Researcher: The target is an MmeI-like N-terminal domain-containing protein from Alphaproteobacteria.

Target sequence: MNAVEIEQAISELAEQPFDAAEFSYQFLAAFGNKATTIKQLKSGNSDQSNMDGAVLQRNHIHIATCDTGTVDGTLKALRESPKTQSAKAKFILATDGETLHAEDLTGGETVDCDYVDFPNHFGFFLPLAGITTVKQIRESSFDI

Starting minibinder: NMLYDKMTKEQKLTMYALMYRYYEAVEEFKKNGGEKNEKKVERIGKRMEQFEKYLLKQAEEENQ

Folding the sequences together gives this model.
Amino acid sequence: MNAVEIEQAISELAEQPFDAAEFSYQFLAAFGNKATTIKQLKSGNSDQSNMDGAVLQRNHIHIATCDTGTVDGTLKALRESPKTQSAKAKFILATDGETLHAEDLTGGETVDCDYVDFPNHFGFFLPLAGITTVKQIRESSFDI
Amino acid sequence: NMLYDKMTKEQKLTMYALMYRYYEAVEEFKKNGGEKNEKKVERIGKRMEQFEKYLLKQAEEENQ
């Protein structure tokens, strides 16, 4: 998927009612993960997470949905999880559908926003698709 | 745009993705016309305006 397609998918995801059971998989799918990858994560065959309500994609992200008001504690648990480090996750993300907190573990930058605003922070997550420069966005858009 | 000069790298990436989505919708509307394509252009334009307002709000809060 190119950056335009990912941006559209993320914006559309945020417009739908929050689904705590599906959000983590919907987010991963928006970043171009194929249906077979999502199926393997859902079945537990490739999910490395040690945390209930969390999904760990190796080399990418440790992501969780959680109970209302518990986002900060959930993000801390994701950050401190030994699986986050051993799987070489680059991002952690926690949301209760009201607020969303995320961290880029490479540089320590963070996002803290209302859930409805999370597409406004789309660029923060672009390294999940291997996109880190405006040139890469421009080139991928013209490859259509 | 003075807002653009104040944007972080991640905000610039978001803006460029929205700009290219807008540009693609405009080209599709120019090529094929139609109410569906026109409404898509308008929706993406509104999304971009909402993003700019969000950035201005964030910038104002940081200056307090």

Modeller: Every structure and outcome here is computed, and none has been checked by experiment.

Researcher: The first round makes p.Glu10Pro, p.Tyr16Glu and p.Tyr20Ile in binder helix 2, and p.Leu56Ile away from the interface. On the target, Glu10 touches Gly123 and Phe124, Tyr16 meets Val134 and Ile137, and Tyr20 covers Ile137, Arg138, Ser141 and Phe142.

Modeller: Predicted binding is stronger, so all four stay. Glu16 adds a salt bridge to target Arg138, while Ile20 trades target Phe142 for Val4. Charge pairing beside hydrophobic packing may help, but no mutation is isolated.

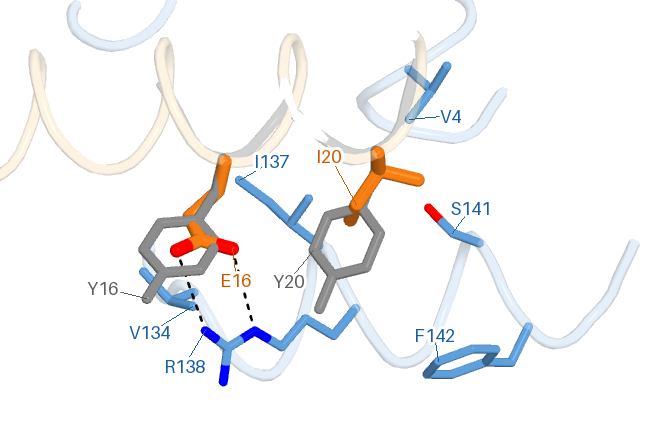
Binder p.Tyr20Ile and p.Tyr16Glu by target Val4, Ile137 and Arg138, with old side chains gray, new ones orange and target residues blue. These views use one predicted model apiece and draw its polar contacts as dashes; the text goes by what most predictions agree on, which may be fewer bonds.

Researcher: Next come p.Lys9Tyr, p.Thr14Leu, p.Arg47Trp and p.Tyr54Ser. Lys9 and Thr14 hydrogen-bond to the target backbone. From helix 3, Arg47 binds target Glu7, Ser11, Pro119 and Asn120, and Tyr54 meets Asp117, Asn120 and His121.

Modeller: This scores far below the best design so far, with no reliable placement. Removing so many polar anchors is a plausible cause.

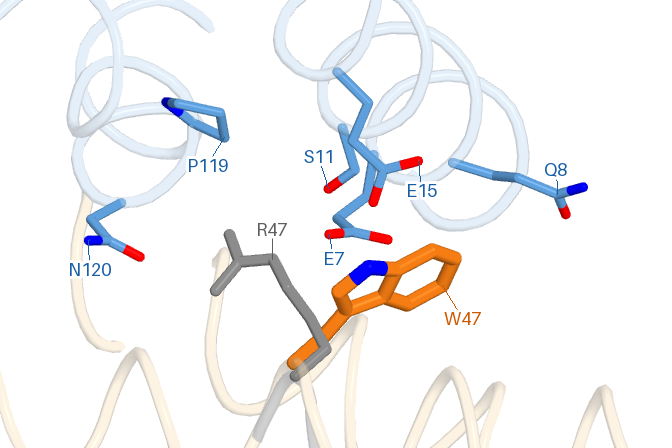
Binder p.Arg47Trp, overlaid on the earlier pose, near target Glu7, Ser11 and Asn120.

Researcher: What about p.Thr14Met, p.Ile20Gln, p.Phe51Ser and p.Tyr54Lys? These positions face target Phe122, Ile137, Asn120 and His121, respectively.

Modeller: Predicted affinity falls sharply, and the binding arrangement is uncertain. Losing two aromatic rings from helix 3 may leave too little packing surface.

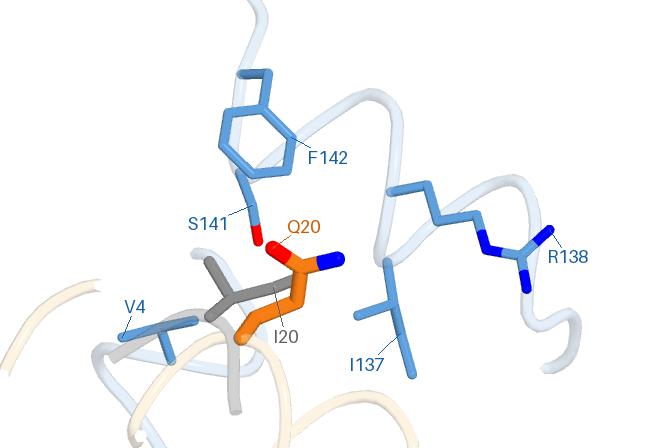
Binder p.Ile20Gln near target Val4, Ile137 and Arg138.

Researcher: Take p.Glu24Asn, p.Phe51His and p.Glu52Tyr. Glu24 grazes target Val4 and Ser141, Phe51 rests on target Asn120, and Glu52 has no stable partner.

Modeller: Predicted binding is essentially unchanged, so none is kept. Asn24 hydrogen-bonds to the backbone of target Ser141 and Asp143, His51 bonds to target Asn120, and binder Ile20 and Tyr23 gain target Phe142. The contacts don't explain the tie.

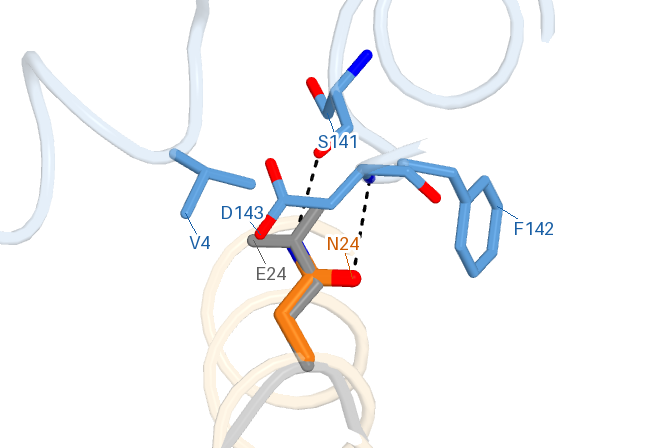
Binder p.Glu24Asn beside target Ser141, Phe142 and Asp143.

Researcher: Suppose p.Glu24Asn and p.Phe51His come with p.Leu18Ile instead. Leu18, in helix 2, lies against target Glu7.

Modeller: That is predicted to stabilize the complex, and all three carry forward. The same hydrogen bonds form, Ile18 keeps its partner, and binder Thr14 gains target Asn120. Either Ile18 helps or Tyr52 offsets a benefit in the previous round.

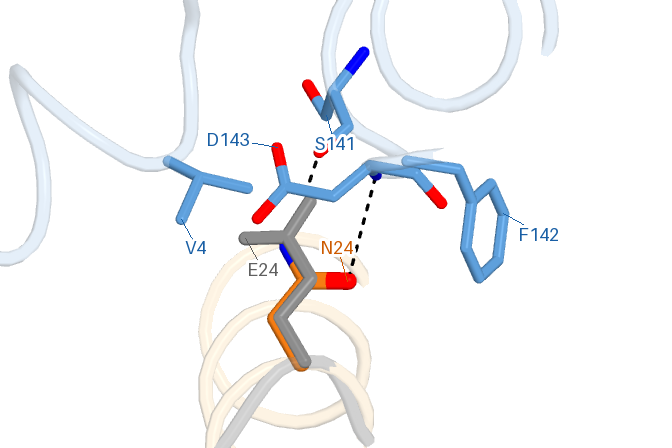
Binder p.Glu24Asn with target Val4, Ser141 and Asp143.

Researcher: How do p.Glu16Tyr, p.Ile20Tyr and p.Asn24Asp fare? Glu16 and Ile20 share target Ile137 and Arg138, and Asn24 holds the target loop backbone.

Modeller: They score level with the best design so far, which stays. The tyrosines make fewer contacts, but Asp24 takes over the salt bridge to target Arg138, perhaps compensating.

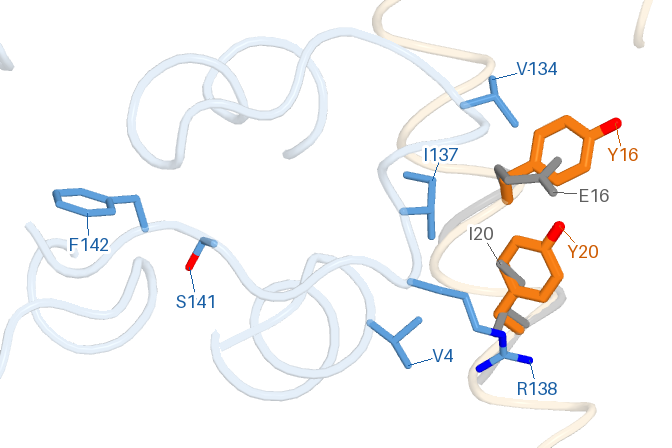
Binder p.Ile20Tyr and p.Glu16Tyr near target Val134, Ile137 and Arg138.

Researcher: Consider p.Tyr23Val, p.Asn24Thr and p.Tyr54Arg. Tyr23 leans on target Phe142, Asn24 bonds to the same loop, and Tyr54 bonds to target His121.

Modeller: Predicted binding is much weaker, with no dependable pose. The mutations probably loosen two separate parts of the interface at once.

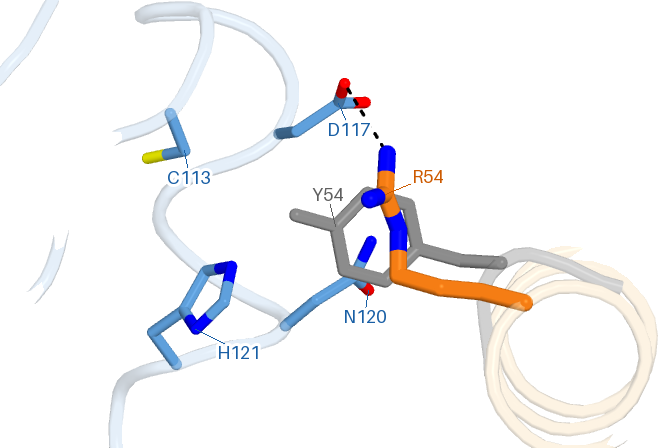
Binder p.Tyr54Arg near target Asp117, Asn120 and His121.

Researcher: Now p.Pro10Gln, p.Glu16Met and p.Ile18Asn, at positions contacting target Phe124, Arg138 and Glu7, respectively.

Modeller: Predicted affinity drops steeply. Met16 still packs but cannot form the salt bridge, while Gln10 and Asn18 only brush the target. Binder Leu13 also loses target Leu126, suggesting that helix 2 sits less snugly.

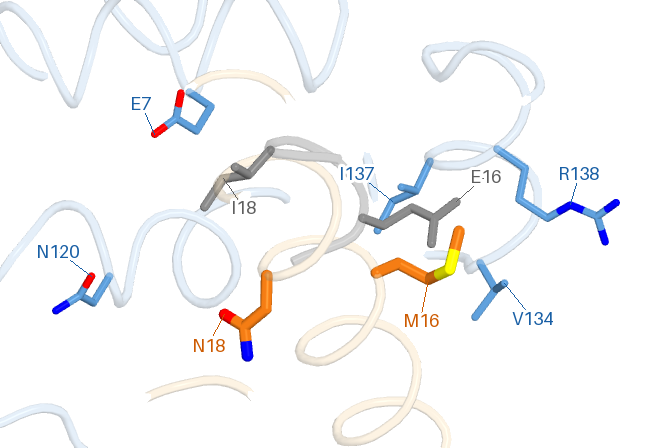
Binder p.Glu16Met and p.Ile18Asn with target Glu7, Asn120 and Arg138.

Researcher: What happens with p.Tyr4Phe, p.Leu13Lys and p.Lys31Phe? Tyr4, in helix 1, and Lys31 skim the target. Leu13 nestles among target Leu126, Thr132, Thr133, Val134 and Ile137.

Modeller: The variant scores below the best design so far. Neither phenylalanine makes lasting contact. Lys13 bonds to the backbone of target Thr132 but loses Thr133 and Val134, and its charge probably suits this greasy patch poorly.

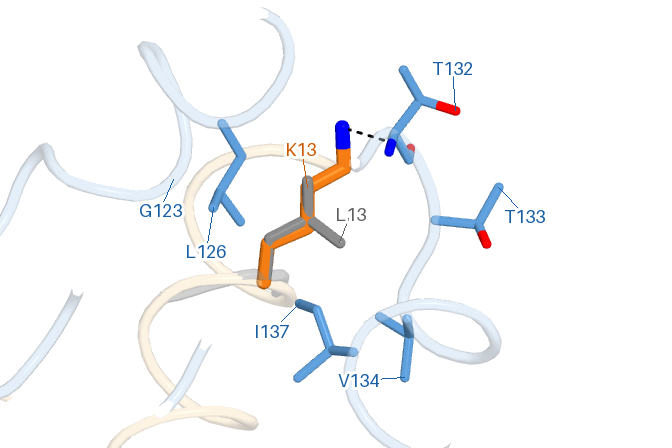
Binder p.Leu13Lys among target Leu126, Thr132, Val134 and Ile137.

Researcher: Then p.Ala17Met, p.Asn24Ile and p.Lys31Leu. Ala17 sits against target Glu7 and Phe122, Asn24 bonds to the target loop, and Lys31 grazes target Ile144.

Modeller: These are predicted to destabilize the complex greatly. Met17 also reaches target Ala3, Val4 and Ile137, but that may reflect crowding. The Ile24 side chain cannot hydrogen-bond, and Leu31 finds no partner.

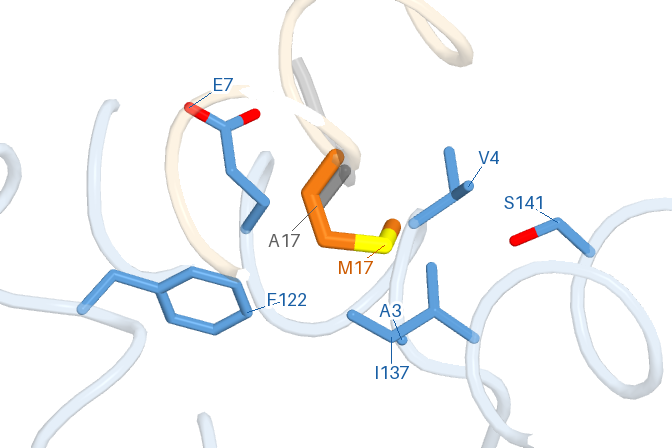
Binder p.Ala17Met among target Ala3, Val4, Glu7 and Phe122.

Researcher: This round has p.Leu13Asn, p.Ile18Thr and p.Arg47His. Leu13 fills the hydrophobic patch, while Ile18 and Arg47 both meet target Glu7.

Modeller: Predicted binding weakens greatly. Asn13 gains a backbone hydrogen bond but packs less, Thr18 hardly makes contact, and His47 keeps only a hydrogen bond to target Glu7. Histidine likely lacks the reach and charge for arginine's network.

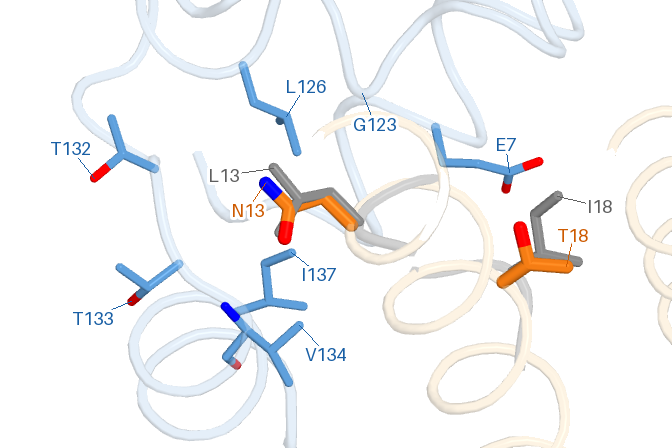
Binder p.Leu13Asn and p.Ile18Thr near target Glu7, Leu126 and Val134.

Researcher: And p.Arg21Glu, p.Asn24His and p.Gln50His? Arg21, in helix 2, pairs with target Glu7 and lies over Val4 and Gln8. Asn24 bridges target Ser141 and Asp143, and Gln50 has no steady partner.

Modeller: Together they score far lower. Glu21 bonds to target Gln8 but puts negative charge beside Glu7, probably causing repulsion. His24 loses target Asp143, and His50 only skims target Asn120.

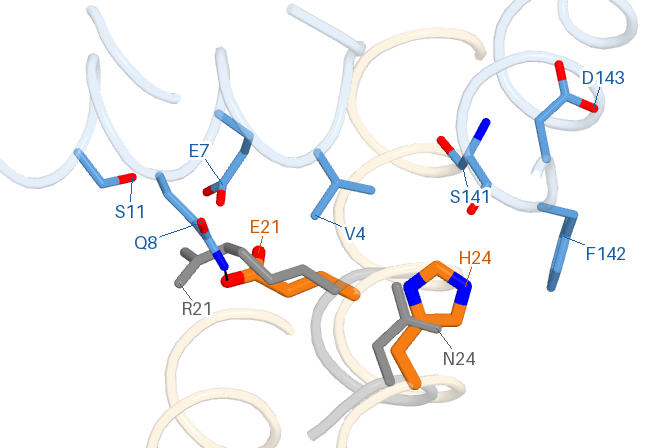
Binder p.Arg21Glu and p.Asn24His with target Glu7, Gln8 and Ser141.

Researcher: Take p.Lys9Met, p.Ile18Leu, p.His51Leu and p.Tyr54Asn. Ile18 touches target Glu7, and the others hydrogen-bond to target Thr132, Asn120 and His121, respectively.

Modeller: Predicted affinity falls a long way. Both leucines still pack, but those hydrogen bonds vanish and Asn54 loses steady contact, which likely loosens helix 3.

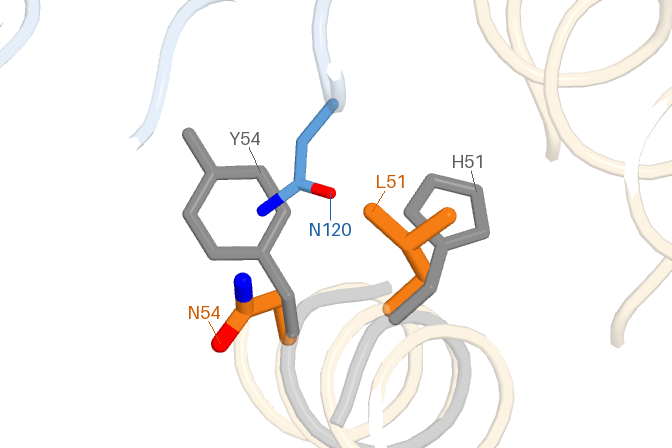
Binder p.Tyr54Asn and p.His51Leu near target Asn120, with the old binder overlaid on the new pose.

Researcher: What of p.Glu16Lys, p.Ala17Ile and p.Ile18Val? Glu16 pairs with target Arg138, Ala17 faces target Phe122, and Ile18 faces target Glu7.

Modeller: The modelled complex is strongly destabilized. Lys16 retains only target Val134 and may be repelled by Arg138. Val18 keeps its contact and Ile17 touches more, yet binder Ile20 loses target Ile137 and Arg138, as though bulk wedges the helix away.

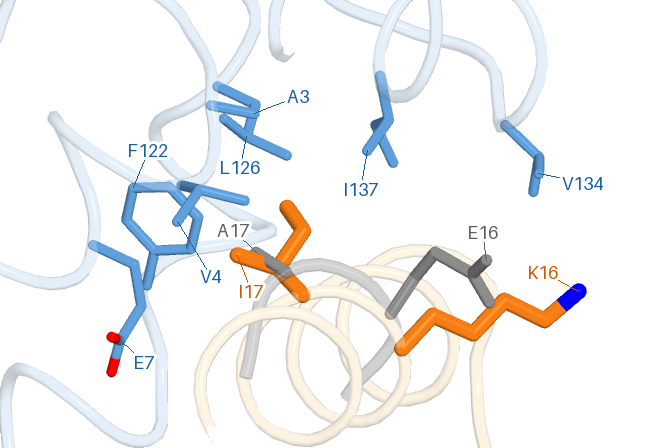
Binder p.Ala17Ile and p.Glu16Lys near target Glu7, Phe122 and Val134.

Researcher: Next are p.Glu16Asp, p.Ala17Arg and p.Tyr23Trp, where the current residues touch target Arg138, Phe122 and Phe142, respectively.

Modeller: This scores far below the best design so far, and no trustworthy pose emerges. Again position 17 grows, so crowding is a reasonable suspect, though never tested alone.

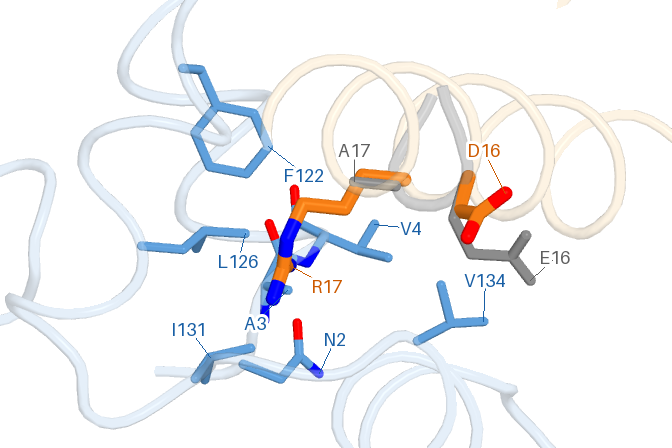
Binder p.Ala17Arg and p.Glu16Asp, overlaid on the earlier pose, near target Val4, Phe122 and Val134.

Researcher: How about p.Ile18Leu, p.Arg21Gln and p.Asn24Arg? Ile18 and Arg21 share target Glu7, and Asn24 bonds to target Ser141 and Asp143.

Modeller: Predicted binding is far weaker. Leu18 keeps its contact, but Arg24 loses target Asp143. Gln21 hydrogen-bonds to target Glu7 and Gln8, apparently a poor substitute for a salt bridge.

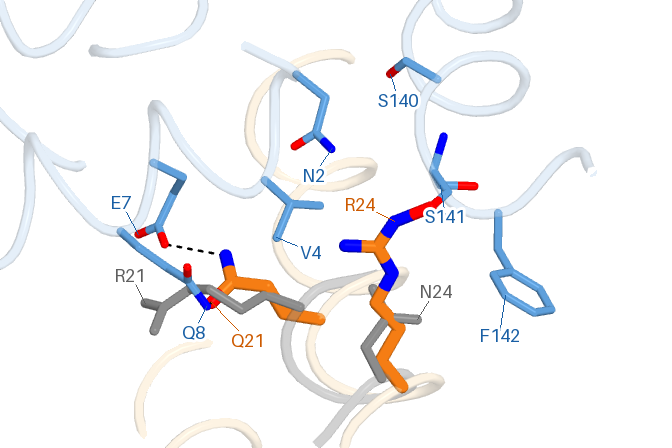
Binder p.Arg21Gln and p.Asn24Arg beside target Glu7, Gln8 and Ser141.

Researcher: Consider p.Glu16Leu, p.Arg21Asn and p.Gln50His. Glu16 and Arg21 form salt bridges with target Arg138 and Glu7, while Gln50 is free.

Modeller: Predicted affinity is much lower. Leu16 packs against target Val134 and Ile137, Asn21 hydrogen-bonds to target Val4 and Glu7, and His50 stays free. Both salt bridges are gone, which may explain it.

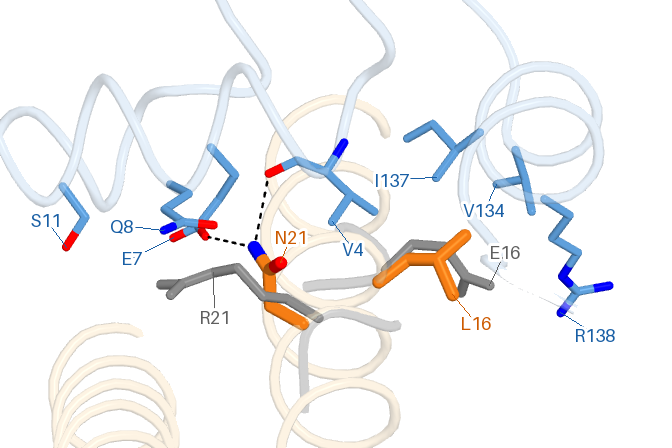
Binder p.Arg21Asn and p.Glu16Leu with target Val4, Glu7 and Arg138.

Researcher: Now p.Asn1Ser at the binder's start, p.Glu27Gln in helix 2 and p.Met48Leu in helix 3. None of the old residues holds a target contact.

Modeller: Predicted affinity rises, and all three are kept. Only Gln27 gains a contact, with target Ile144. A neutral side chain may sit more easily near that residue and acidic Asp143, though the other mutations could contribute.

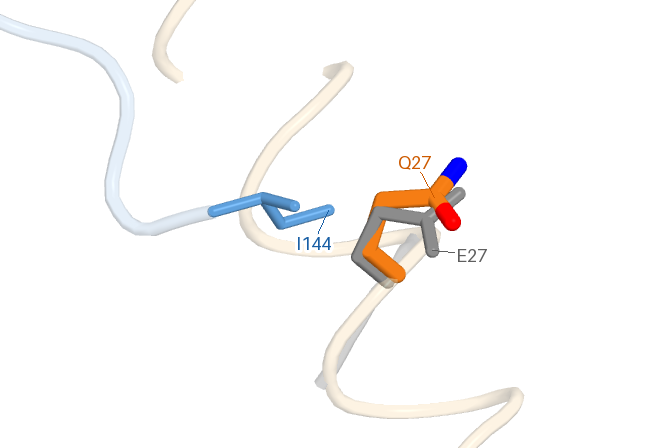
Binder p.Glu27Gln beside target Ile144.

Researcher: What about p.Tyr4Lys, p.Lys9Arg, p.Glu16Lys and p.Tyr54Leu? Tyr4 grazes target Val134, and the others engage target Thr132, Arg138 and His121, respectively.

Modeller: Predicted binding weakens sharply, without a credible pose, so these are dropped. Positive charge facing target Arg138 and the loss of binder Tyr54 are both plausible causes.

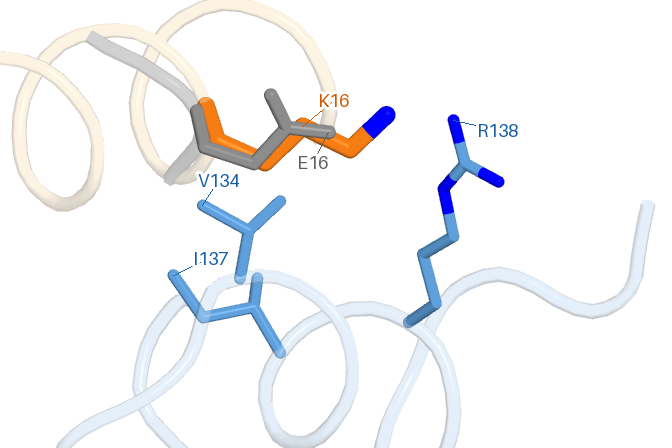
Binder p.Glu16Lys near target Val134, Ile137 and Arg138.

Researcher: Which design is best overall?

Modeller: The one combining rounds 1, 5 and 18, which scores far above the start and has a confidently predicted interface.

Final sequence: SMLYDKMTKPQKLTMEAIMIRYYNAVQEFKKNGGEKNEKKVERIGKRLEQHEKYLIKQAEEENQ

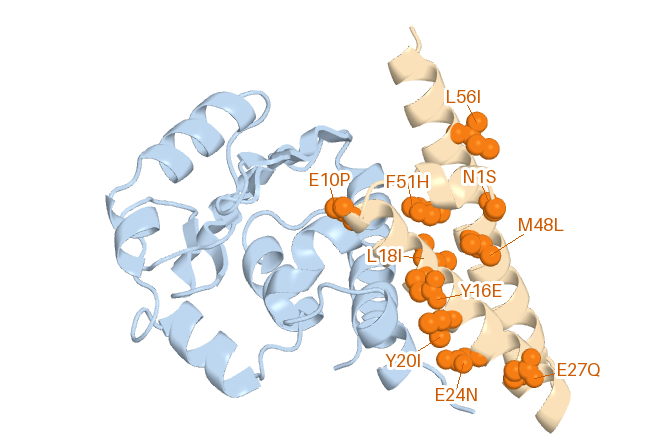
The final complex, with the target pale blue, the binder pale orange and side chains that differ from the start as orange spheres.

Researcher: What does this target want from a binder?

Modeller: Mutations came in groups, so each preference is an inference. On binder helix 2, the predictions favor hydrophobic Leu13 against target Leu126, Val134 and Ile137, small Ala17 against target Phe122, and Ile20 and Tyr23 against target Phe142. Binder Lys9, Thr14 and Asn24 supply hydrogen bonds to the target backbone, and neutral Gln27 extends the edge.

They also favor arginines at binder positions 21 and 47 for target Glu7, and an acid for target Arg138, from position 16 or perhaps 24. On helix 3, binder His51 and Tyr54 offer rings that both pack and hydrogen-bond around target Asn120 and His121.

The predictions argue against bulk at binder position 17, polar residues at 13, lysine at 16, and replacing Arg21, Arg47 or Tyr54. Extra contacts alone do not ensure stronger predicted binding.